Helical minibinder substitutions against a Mycobacterium hydroxylase

The site on this Mycobacterium hydroxylase is mostly helical and mixes nonpolar side chains with acidic and basic ones. A binder must cover the greasy parts without stranding a charge away from water or setting it against a like charge. The structures and binding outcomes here are computational predictions and have not been measured experimentally.

Target sequence, possibly one domain of the enzyme: MTAPKSPAPPAATSEQLTDSVSSGVSADHPGVNELFALLAYGEVAAFYRLTDEARMAPNLRGRINMASMAAAEMNHYEVLRDSLERRGVDVVPAMTKYASALENYHRG

Starting binder, 63 residues: MTKEEKKELKEENEEDLETLEVLSEIVDKYVEENGPSEDLELLQELIEIQAESTRKYIAFLSQ

Backbone model:
Amino acid sequence: MTAPKSPAPPAATSEQLTDSVSSGVSADHPGVNELFALLAYGEVAAFYRLTDEARMAPNLRGRINMASMAAAEMNHYEVLRDSLERRGVDVVPAMTKYASALENYHRG
Amino acid sequence: MTKEEKKELKEENEEDLETLEVLSEIVDKYVEENGPSEDLELLQELIEIQAESTRKYIAFLSQ
Repeated sequence: MTAPKSPAPPAATSEQLTDSVSSGVSADHPGVNELFALLAYGEVAAFYRLTDEARMAPNLRGRINMASMAAAEMNHYEVLRDSLERRGVDVVPAMTKYASALENYHRG
Repeated sequence: MTKEEKKELKEENEEDLETLEVLSEIVDKYVEENGPSEDLELLQELIEIQAESTRKYIAFLSQ
């Protein structure tokens, strides 16, 4: 049963990953770039989710815990961003493709 | 947070975790077929890091 939320990205085939060498610096592994971008999108989405929950937490311990987890998600985002930028890919346009795909898969 | 809200959030994160596990399998299979690379090893590491973060949040929601 599929949930109407963050859809699984199209899986890169082994042929697509093998063919990355011919694509040049920004697309050496096109499936890898898409996976980095998907994970980066997931980190930002997790950050927003955790900050919303922190604002609603019924006690200080829960609020601090969720805020700490949200900060960790942004640290992970930065690692993913830096990795994509070293590969010549601008992270924001790359992540935006997944936000658009999510709108196409689910509007409910 | 209500009990129902915790349950919904927990279920959403469990689905996210399943997605991360599928992604890990895809990358692992690719590495087995084609050999490792620095990029693929980094991707495997980052998938694991995000899965662990998701497990921690699920554990928090289970309290």

Each design adds substitutions to the template, the best binder so far, and is compared with it. The starting binder has two helices and cannot be placed on the target with confidence, so its contacts are unknown.

Design 1. L43S and S53D change the binder's second helix, trading a leucine for a small hydroxyl group and a serine for an acid. The result is inferior by the score. No reliable binding mode emerges to explain it, and the starting binder remains the template.

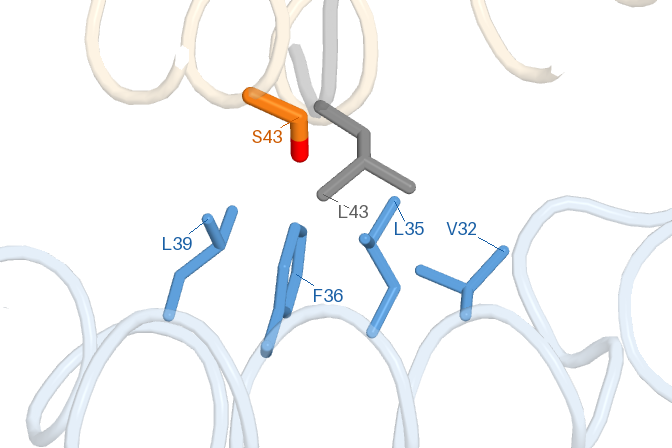
L43S near target Val32, Leu35, Phe36 and Leu39, with the old side chain gray, the new one orange and target residues blue, as in all close-ups. The close-ups each come from a single predicted structure, whose polar contacts are dashed; the text counts only contacts that most of the models share.

Design 2. E12L removes a charge from the first helix, while L40Q and L43E put polar groups in place of two leucines on the second. The combination is computed to be unfavorable and is dropped. Leucines often brace a helix pair, so their loss may matter, but the placement is too uncertain to tell.

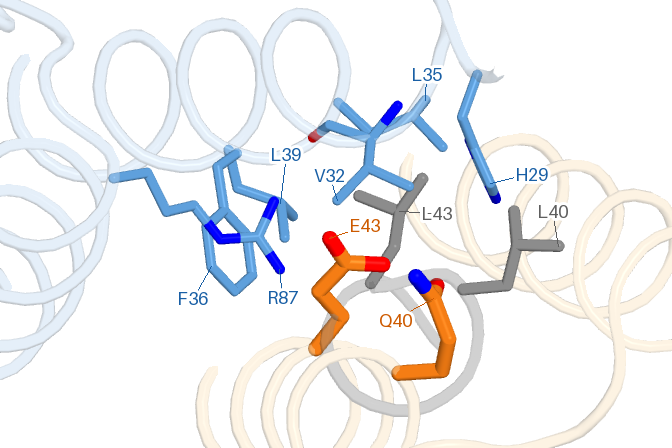
L43E and L40Q with target His29, Val32, Leu35, Phe36, Leu39 and Arg87.

Design 3. D16E lengthens an acid on the first helix, L20M makes a nearby nonpolar side chain more flexible, and D39N neutralizes an acid on the second helix. Predicted affinity is lower. These conservative changes leave the binder's position unresolved, and none is kept.

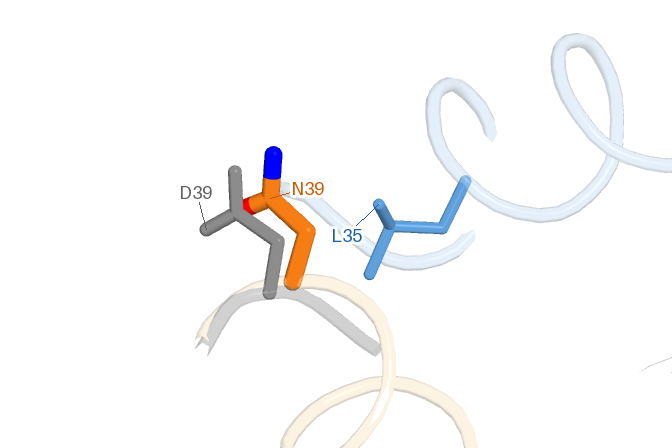
D39N and target Leu35, with the old binder superimposed on the new pose.

Design 4. L40I moves a side-chain branch closer to the backbone of the second helix, and Q63E adds a negative charge at the binder's C-terminus. This pair is inferior to the template by the score and is discarded. There are no trustworthy contacts from which to infer a cause.

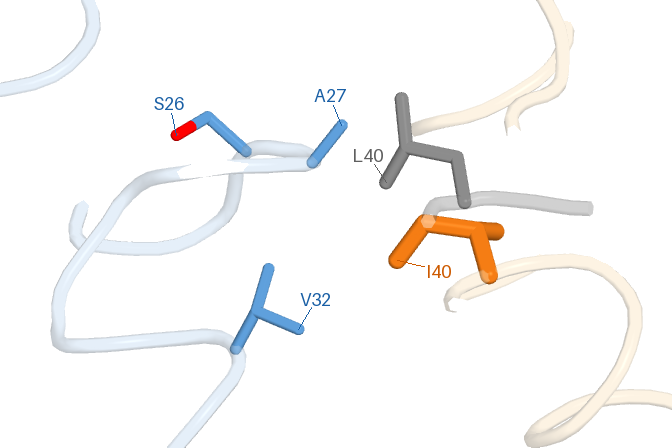
L40I beside target Ser26, Ala27 and Val32.

Design 5. Both substitutions lie on the first helix, where E12H replaces an acid with an imidazole ring and I26K replaces a hydrocarbon with a flexible cation. Predicted affinity falls, so the template stands. The model again gives no dependable arrangement of the two chains.

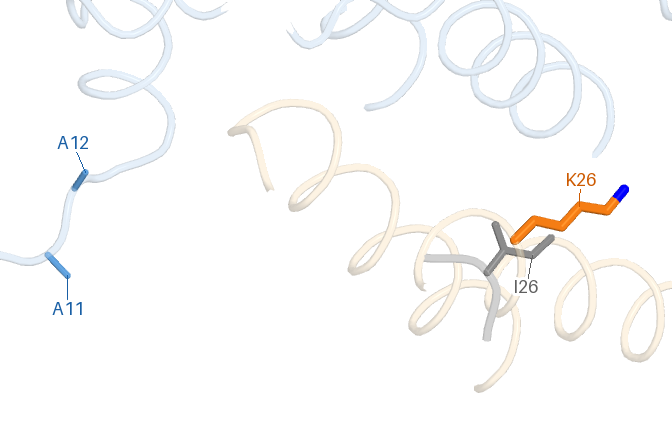
I26K with target Ala11 and Ala12.

Design 6. On the second helix, L43V shortens a nonpolar side chain and Q50M gives up an amide that can form hydrogen bonds. The pair is computed to be unfavorable and is set aside, with docking still uncertain. This is the third unfavorable design to replace binder Leu43, although always alongside other changes.

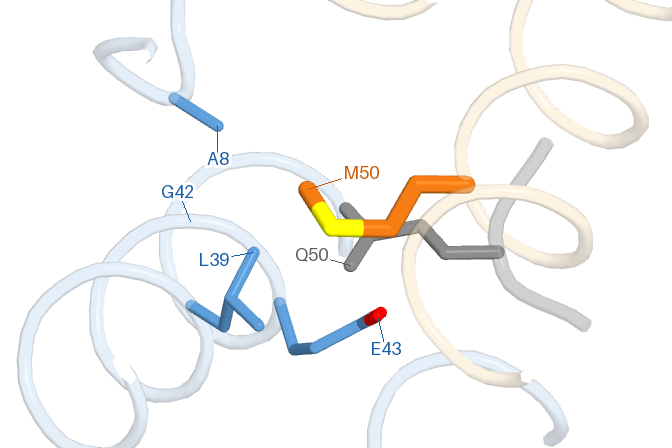
Q50M with target Ala8, Leu39, Gly42 and Glu43.

Design 7. E12G removes a side chain from the first helix, V27I slightly enlarges another, and L46R puts a long cation on the second helix. By the score, the design is about level with the template, which is retained. Since neither has a credible pose, the tie says little about what an interface would tolerate.

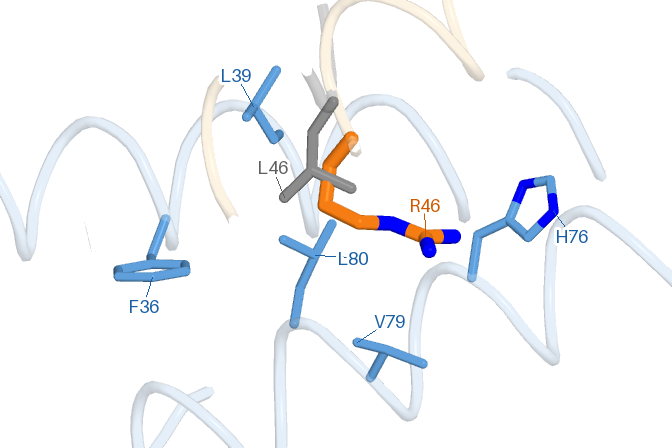
L46R with target Phe36, Leu39, His76, Val79 and Leu80.

Design 8. D39A strips a carboxylate from the second helix, and S53H swaps a small hydroxyl for a ring farther along it. The design comes out inferior by the score, and neither substitution is adopted. With the binding mode undefined, the reason remains open.

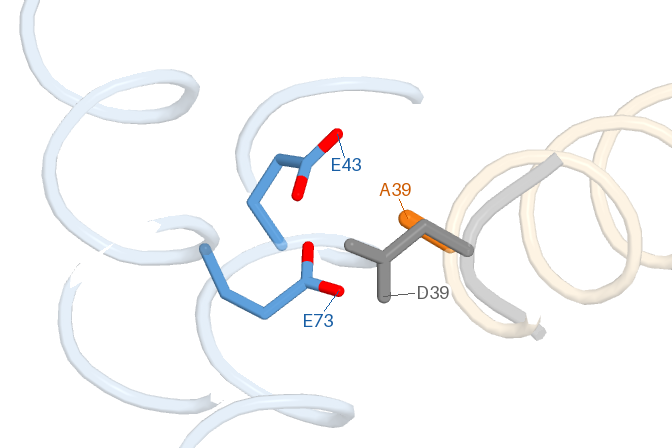
D39A with target Glu43 and Glu73, the old binder overlaid on the new pose.

Design 9. M1I alters the binder's N-terminus, while L40M and L43V reshape two nonpolar positions on the second helix. Predicted affinity is lower than for the starting binder, which stays the template. Keeping all three positions hydrophobic does not yield a convincing placement.

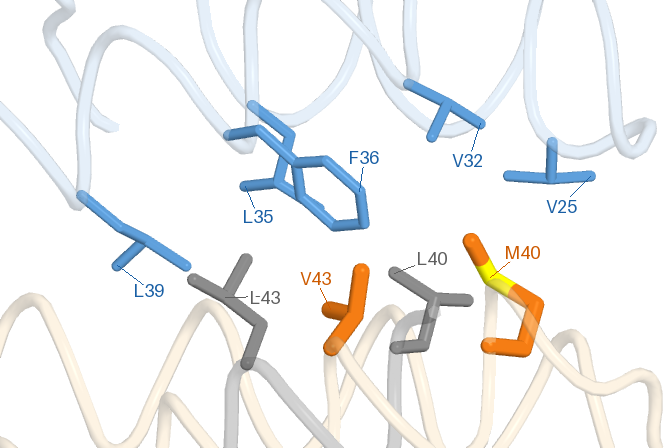
L43V and L40M with target Val25, Val32, Leu35, Phe36 and Leu39.

Design 10. N13L replaces an amide on the first helix, and F60L replaces an aromatic ring near the end of the second. Neither old residue has known contacts. The modelled interface improves greatly, and this becomes the template. The binder now takes a defined position, with its Leu13 against target Arg49 and its Leu60 against target Met66. Leucine can cover the hydrocarbon stem of an arginine, suits methionine, and favors a helix more than asparagine does. Any of these may contribute, and the two substitutions cannot be credited separately.

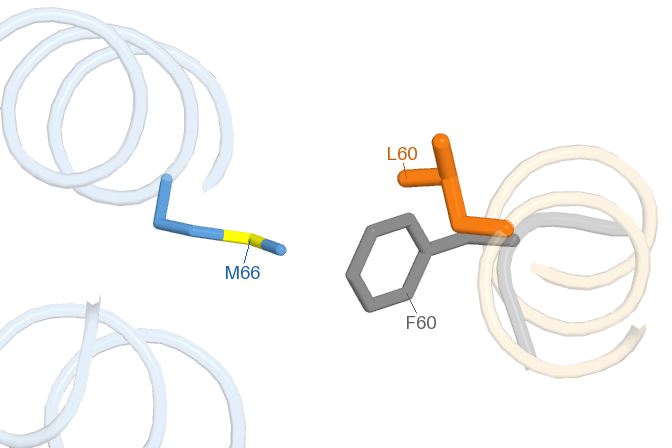
F60L beside target Met66, with the old binder superimposed on the new pose.

Design 11. V27L enlarges a first-helix residue that rests on target Leu35, and L40I reshapes a second-helix residue that only grazes target Val32. The modelled interface deteriorates sharply, and the design is dropped. The binder no longer has a well-defined position. Leucine may be too long for position 27, or isoleucine may disturb the helix at position 40, as it also appears in the unfavorable design 4.

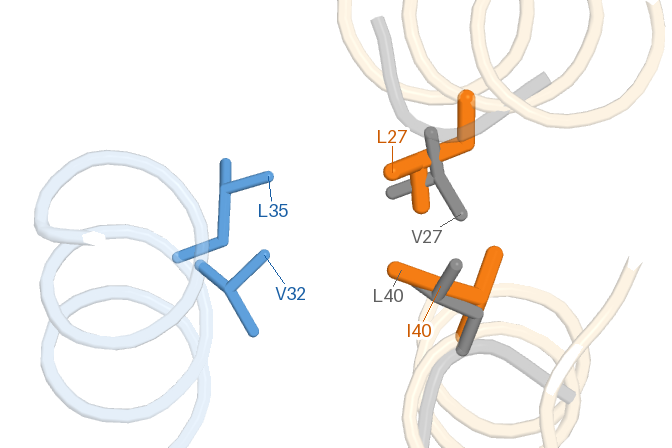
V27L and L40I with target Val32 and Leu35.

Design 12. E12A removes a binder acid that has no persistent target partner. L46V shortens a side chain lying against target His76, Val79 and Leu80, and S53V removes a hydroxyl that hydrogen bonds to target Glu73. Predicted affinity is much lower, so the template is unchanged. The pose becomes unreliable. Valine plausibly reaches less well from position 46 and cannot donate a side-chain hydrogen bond from position 53, while two added valines may also weaken the helix.

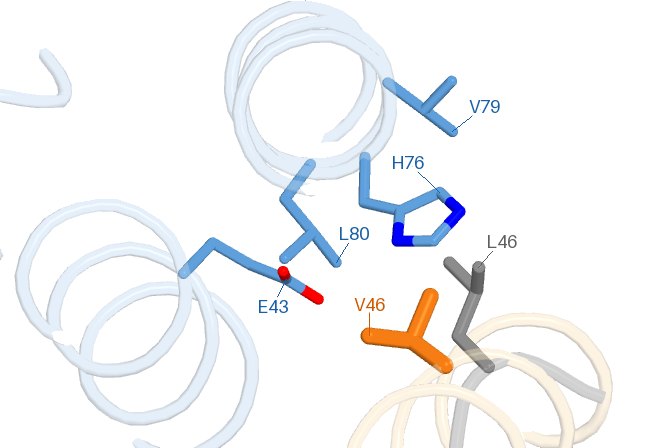
L46V with target Glu43, His76, Val79 and Leu80.

Design 13. On the first helix, E8A removes an acid with no lasting target contact, and V27T puts a hydroxyl in place of one methyl of the valine resting on target Leu35. The design is superior by the score and becomes the template. Binder Ala8 also makes no steady contact, and Thr27 merely brushes target Leu35, so these contacts do not explain the gain. Alanine may stabilize the helix, or losing a charge may help this acidic binder.

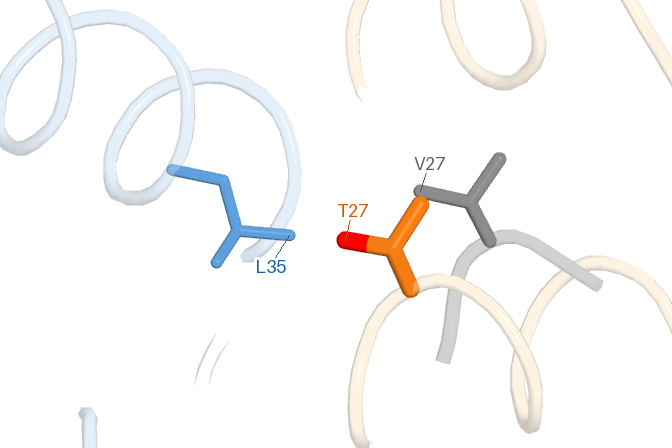
V27T beside target Leu35.

Design 14. E12N removes a binder acid that, in the current template, forms a salt bridge with target Arg49. N34Q lengthens an amide at the end of the first helix that just reaches target Val25, and L60Y puts a ring where leucine meets target Met66. The set is computed to be favorable, and all three are carried forward. Binder Gln34 now lies against target Asp28 and His29 and hydrogen bonds to the His29 backbone, probably thanks to its extra methylene. Binder Tyr60 keeps the Met66 contact, so an aromatic ring seems acceptable there despite the earlier removal of phenylalanine. The gain comes even though binder Asn12 has no steady partner and binder Asp39 now sits near the like charge of target Asp28.

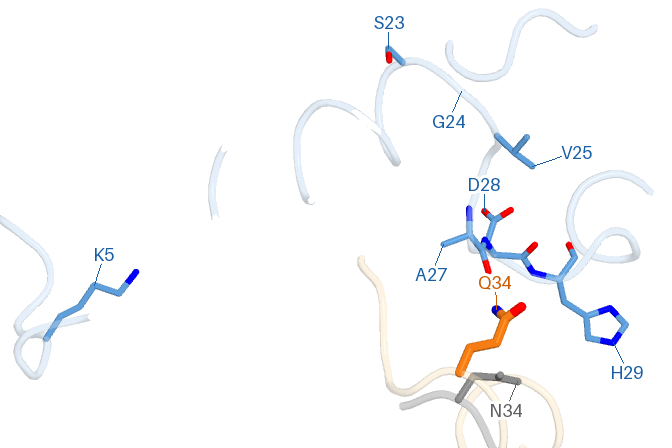
N34Q with target Val25, Ala27, Asp28 and His29 among the surrounding residues.

Design 15. Y30T removes a binder ring that covers target His29, Gly31, Val32 and Leu35. D39G removes an acid that, although close to target Asp28, touches target Phe36 and forms salt bridges with target Arg86 and Arg87. I49T alters a side chain in light contact with target His76. The result is far inferior by the score and is not kept. The model can no longer place the binder securely. Losing the ring and the salt bridges probably outweighs any relief of repulsion, and glycine may also loosen the second helix.

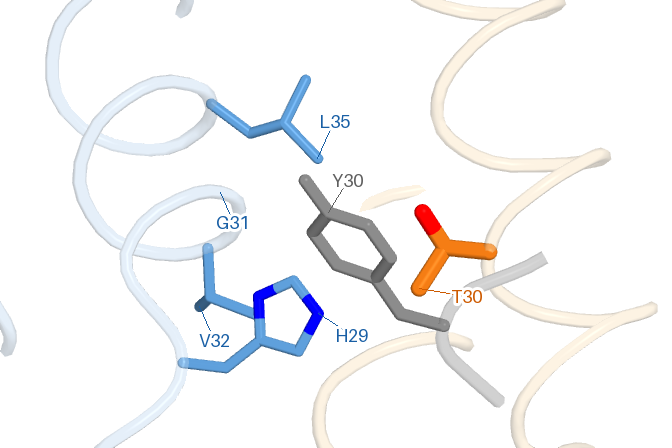
Y30T with target His29, Gly31, Val32 and Leu35.

Design 16. Y30S replaces the same ring over target His29, Gly31, Val32 and Leu35, and L40V shortens the leucine at the edge of target Val32. Predicted affinity drops steeply, and the template stays. The binder shifts, leaving its Ser30 against target Val25 and its Val40 only skimming target Val25 and Val32. Binder Gln34 loses its hydrogen bond to the target His29 backbone. Together with design 15, this suggests that a small hydroxyl side chain cannot replace tyrosine's broad surface, though neither design isolates position 30.

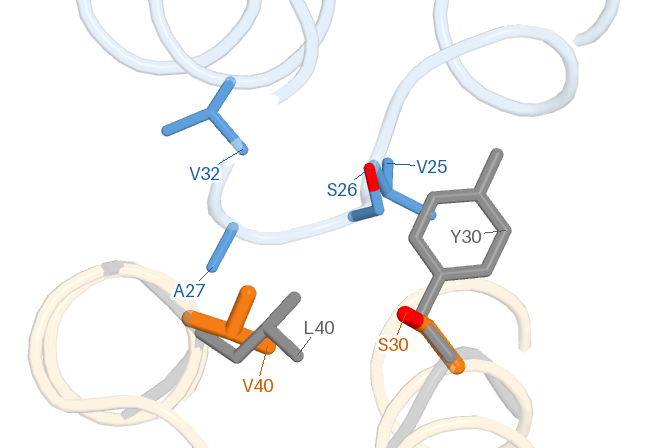
Y30S and L40V with target Val25, Ser26, Ala27 and Val32, the old binder overlaid on the new pose.

Design 17. L9K changes a binder leucine lying on target Arg49, and D16V removes an acid that forms a salt bridge with that arginine. I49H puts a ring where binder Ile49 lightly touches target His76. The modelled interface improves, and the design becomes the template. Binder Lys9 forms a salt bridge with target Glu53, Val16 rests on target Tyr105, and His49 makes fuller contact with target His76. Binder Gln50 also gains a hydrogen bond to target Glu43. A new ion pair and added packing seem to more than repay the lost salt bridge, but the share of each substitution is unknown.

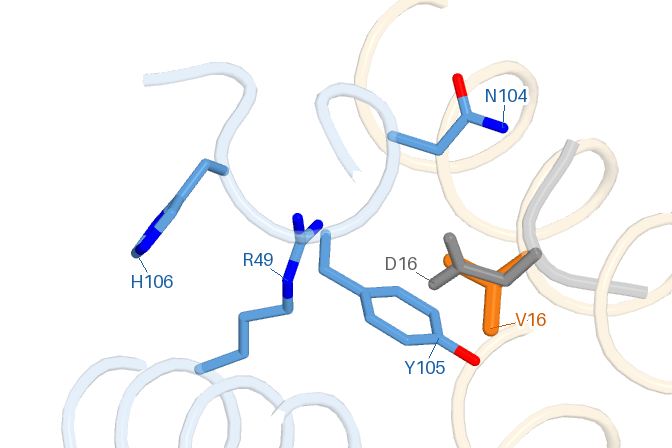
D16V with target Arg49, Asn104, Tyr105 and His106.

Design 17 is the best overall, with a confidently modelled interface and far higher predicted affinity than the starting binder. It carries E8A, L9K, E12N, N13L, D16V, V27T, N34Q, I49H and F60Y, the last by way of leucine.

Final sequence: MTKEEKKAKKENLEEVLETLEVLSEITDKYVEEQGPSEDLELLQELIEHQAESTRKYIAYLSQ

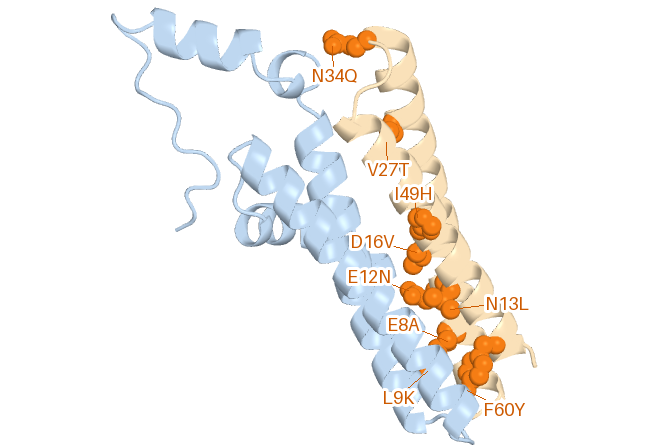
The final complex, with the target pale blue, the binder pale orange and side chains that differ from the start as orange spheres.

The predictions favor a nonpolar center flanked by matched polar groups. Binder Leu23, Ile26, Tyr30 and Leu43 cover target Leu35, while Leu42, Leu46 and Ile47 extend the packing over target Phe36, Val79, Leu80 and Leu39. A large ring appears to suit binder position 30, with glutamine at 34 to reach target Asp28 and His29. Elsewhere, binder Leu13 and Tyr57 lie on target Arg49, Val16 on Tyr105, His49 on His76 and Tyr60 on Met66.

Among polar contacts, the final model pairs binder Lys9 with target Glu53, Glu15 with Arg107 and Asp39 with Arg87. Hydrogen bonds run from binder Asn12 to target Arg49, Gln50 to Glu43 and Tyr105, Ser53 to Glu73, and Tyr57 to Glu53. Acids at binder positions 12 and 16 appear dispensable.

The predictions argue against shrinking binder Tyr30, Leu43 or Leu46, replacing Leu40, putting leucine at position 27, or removing the acid at 39 or the hydroxyl at 53. These preferences are tentative, because every substitution came with others and the evidence on Leu43 comes from designs with no reliable pose.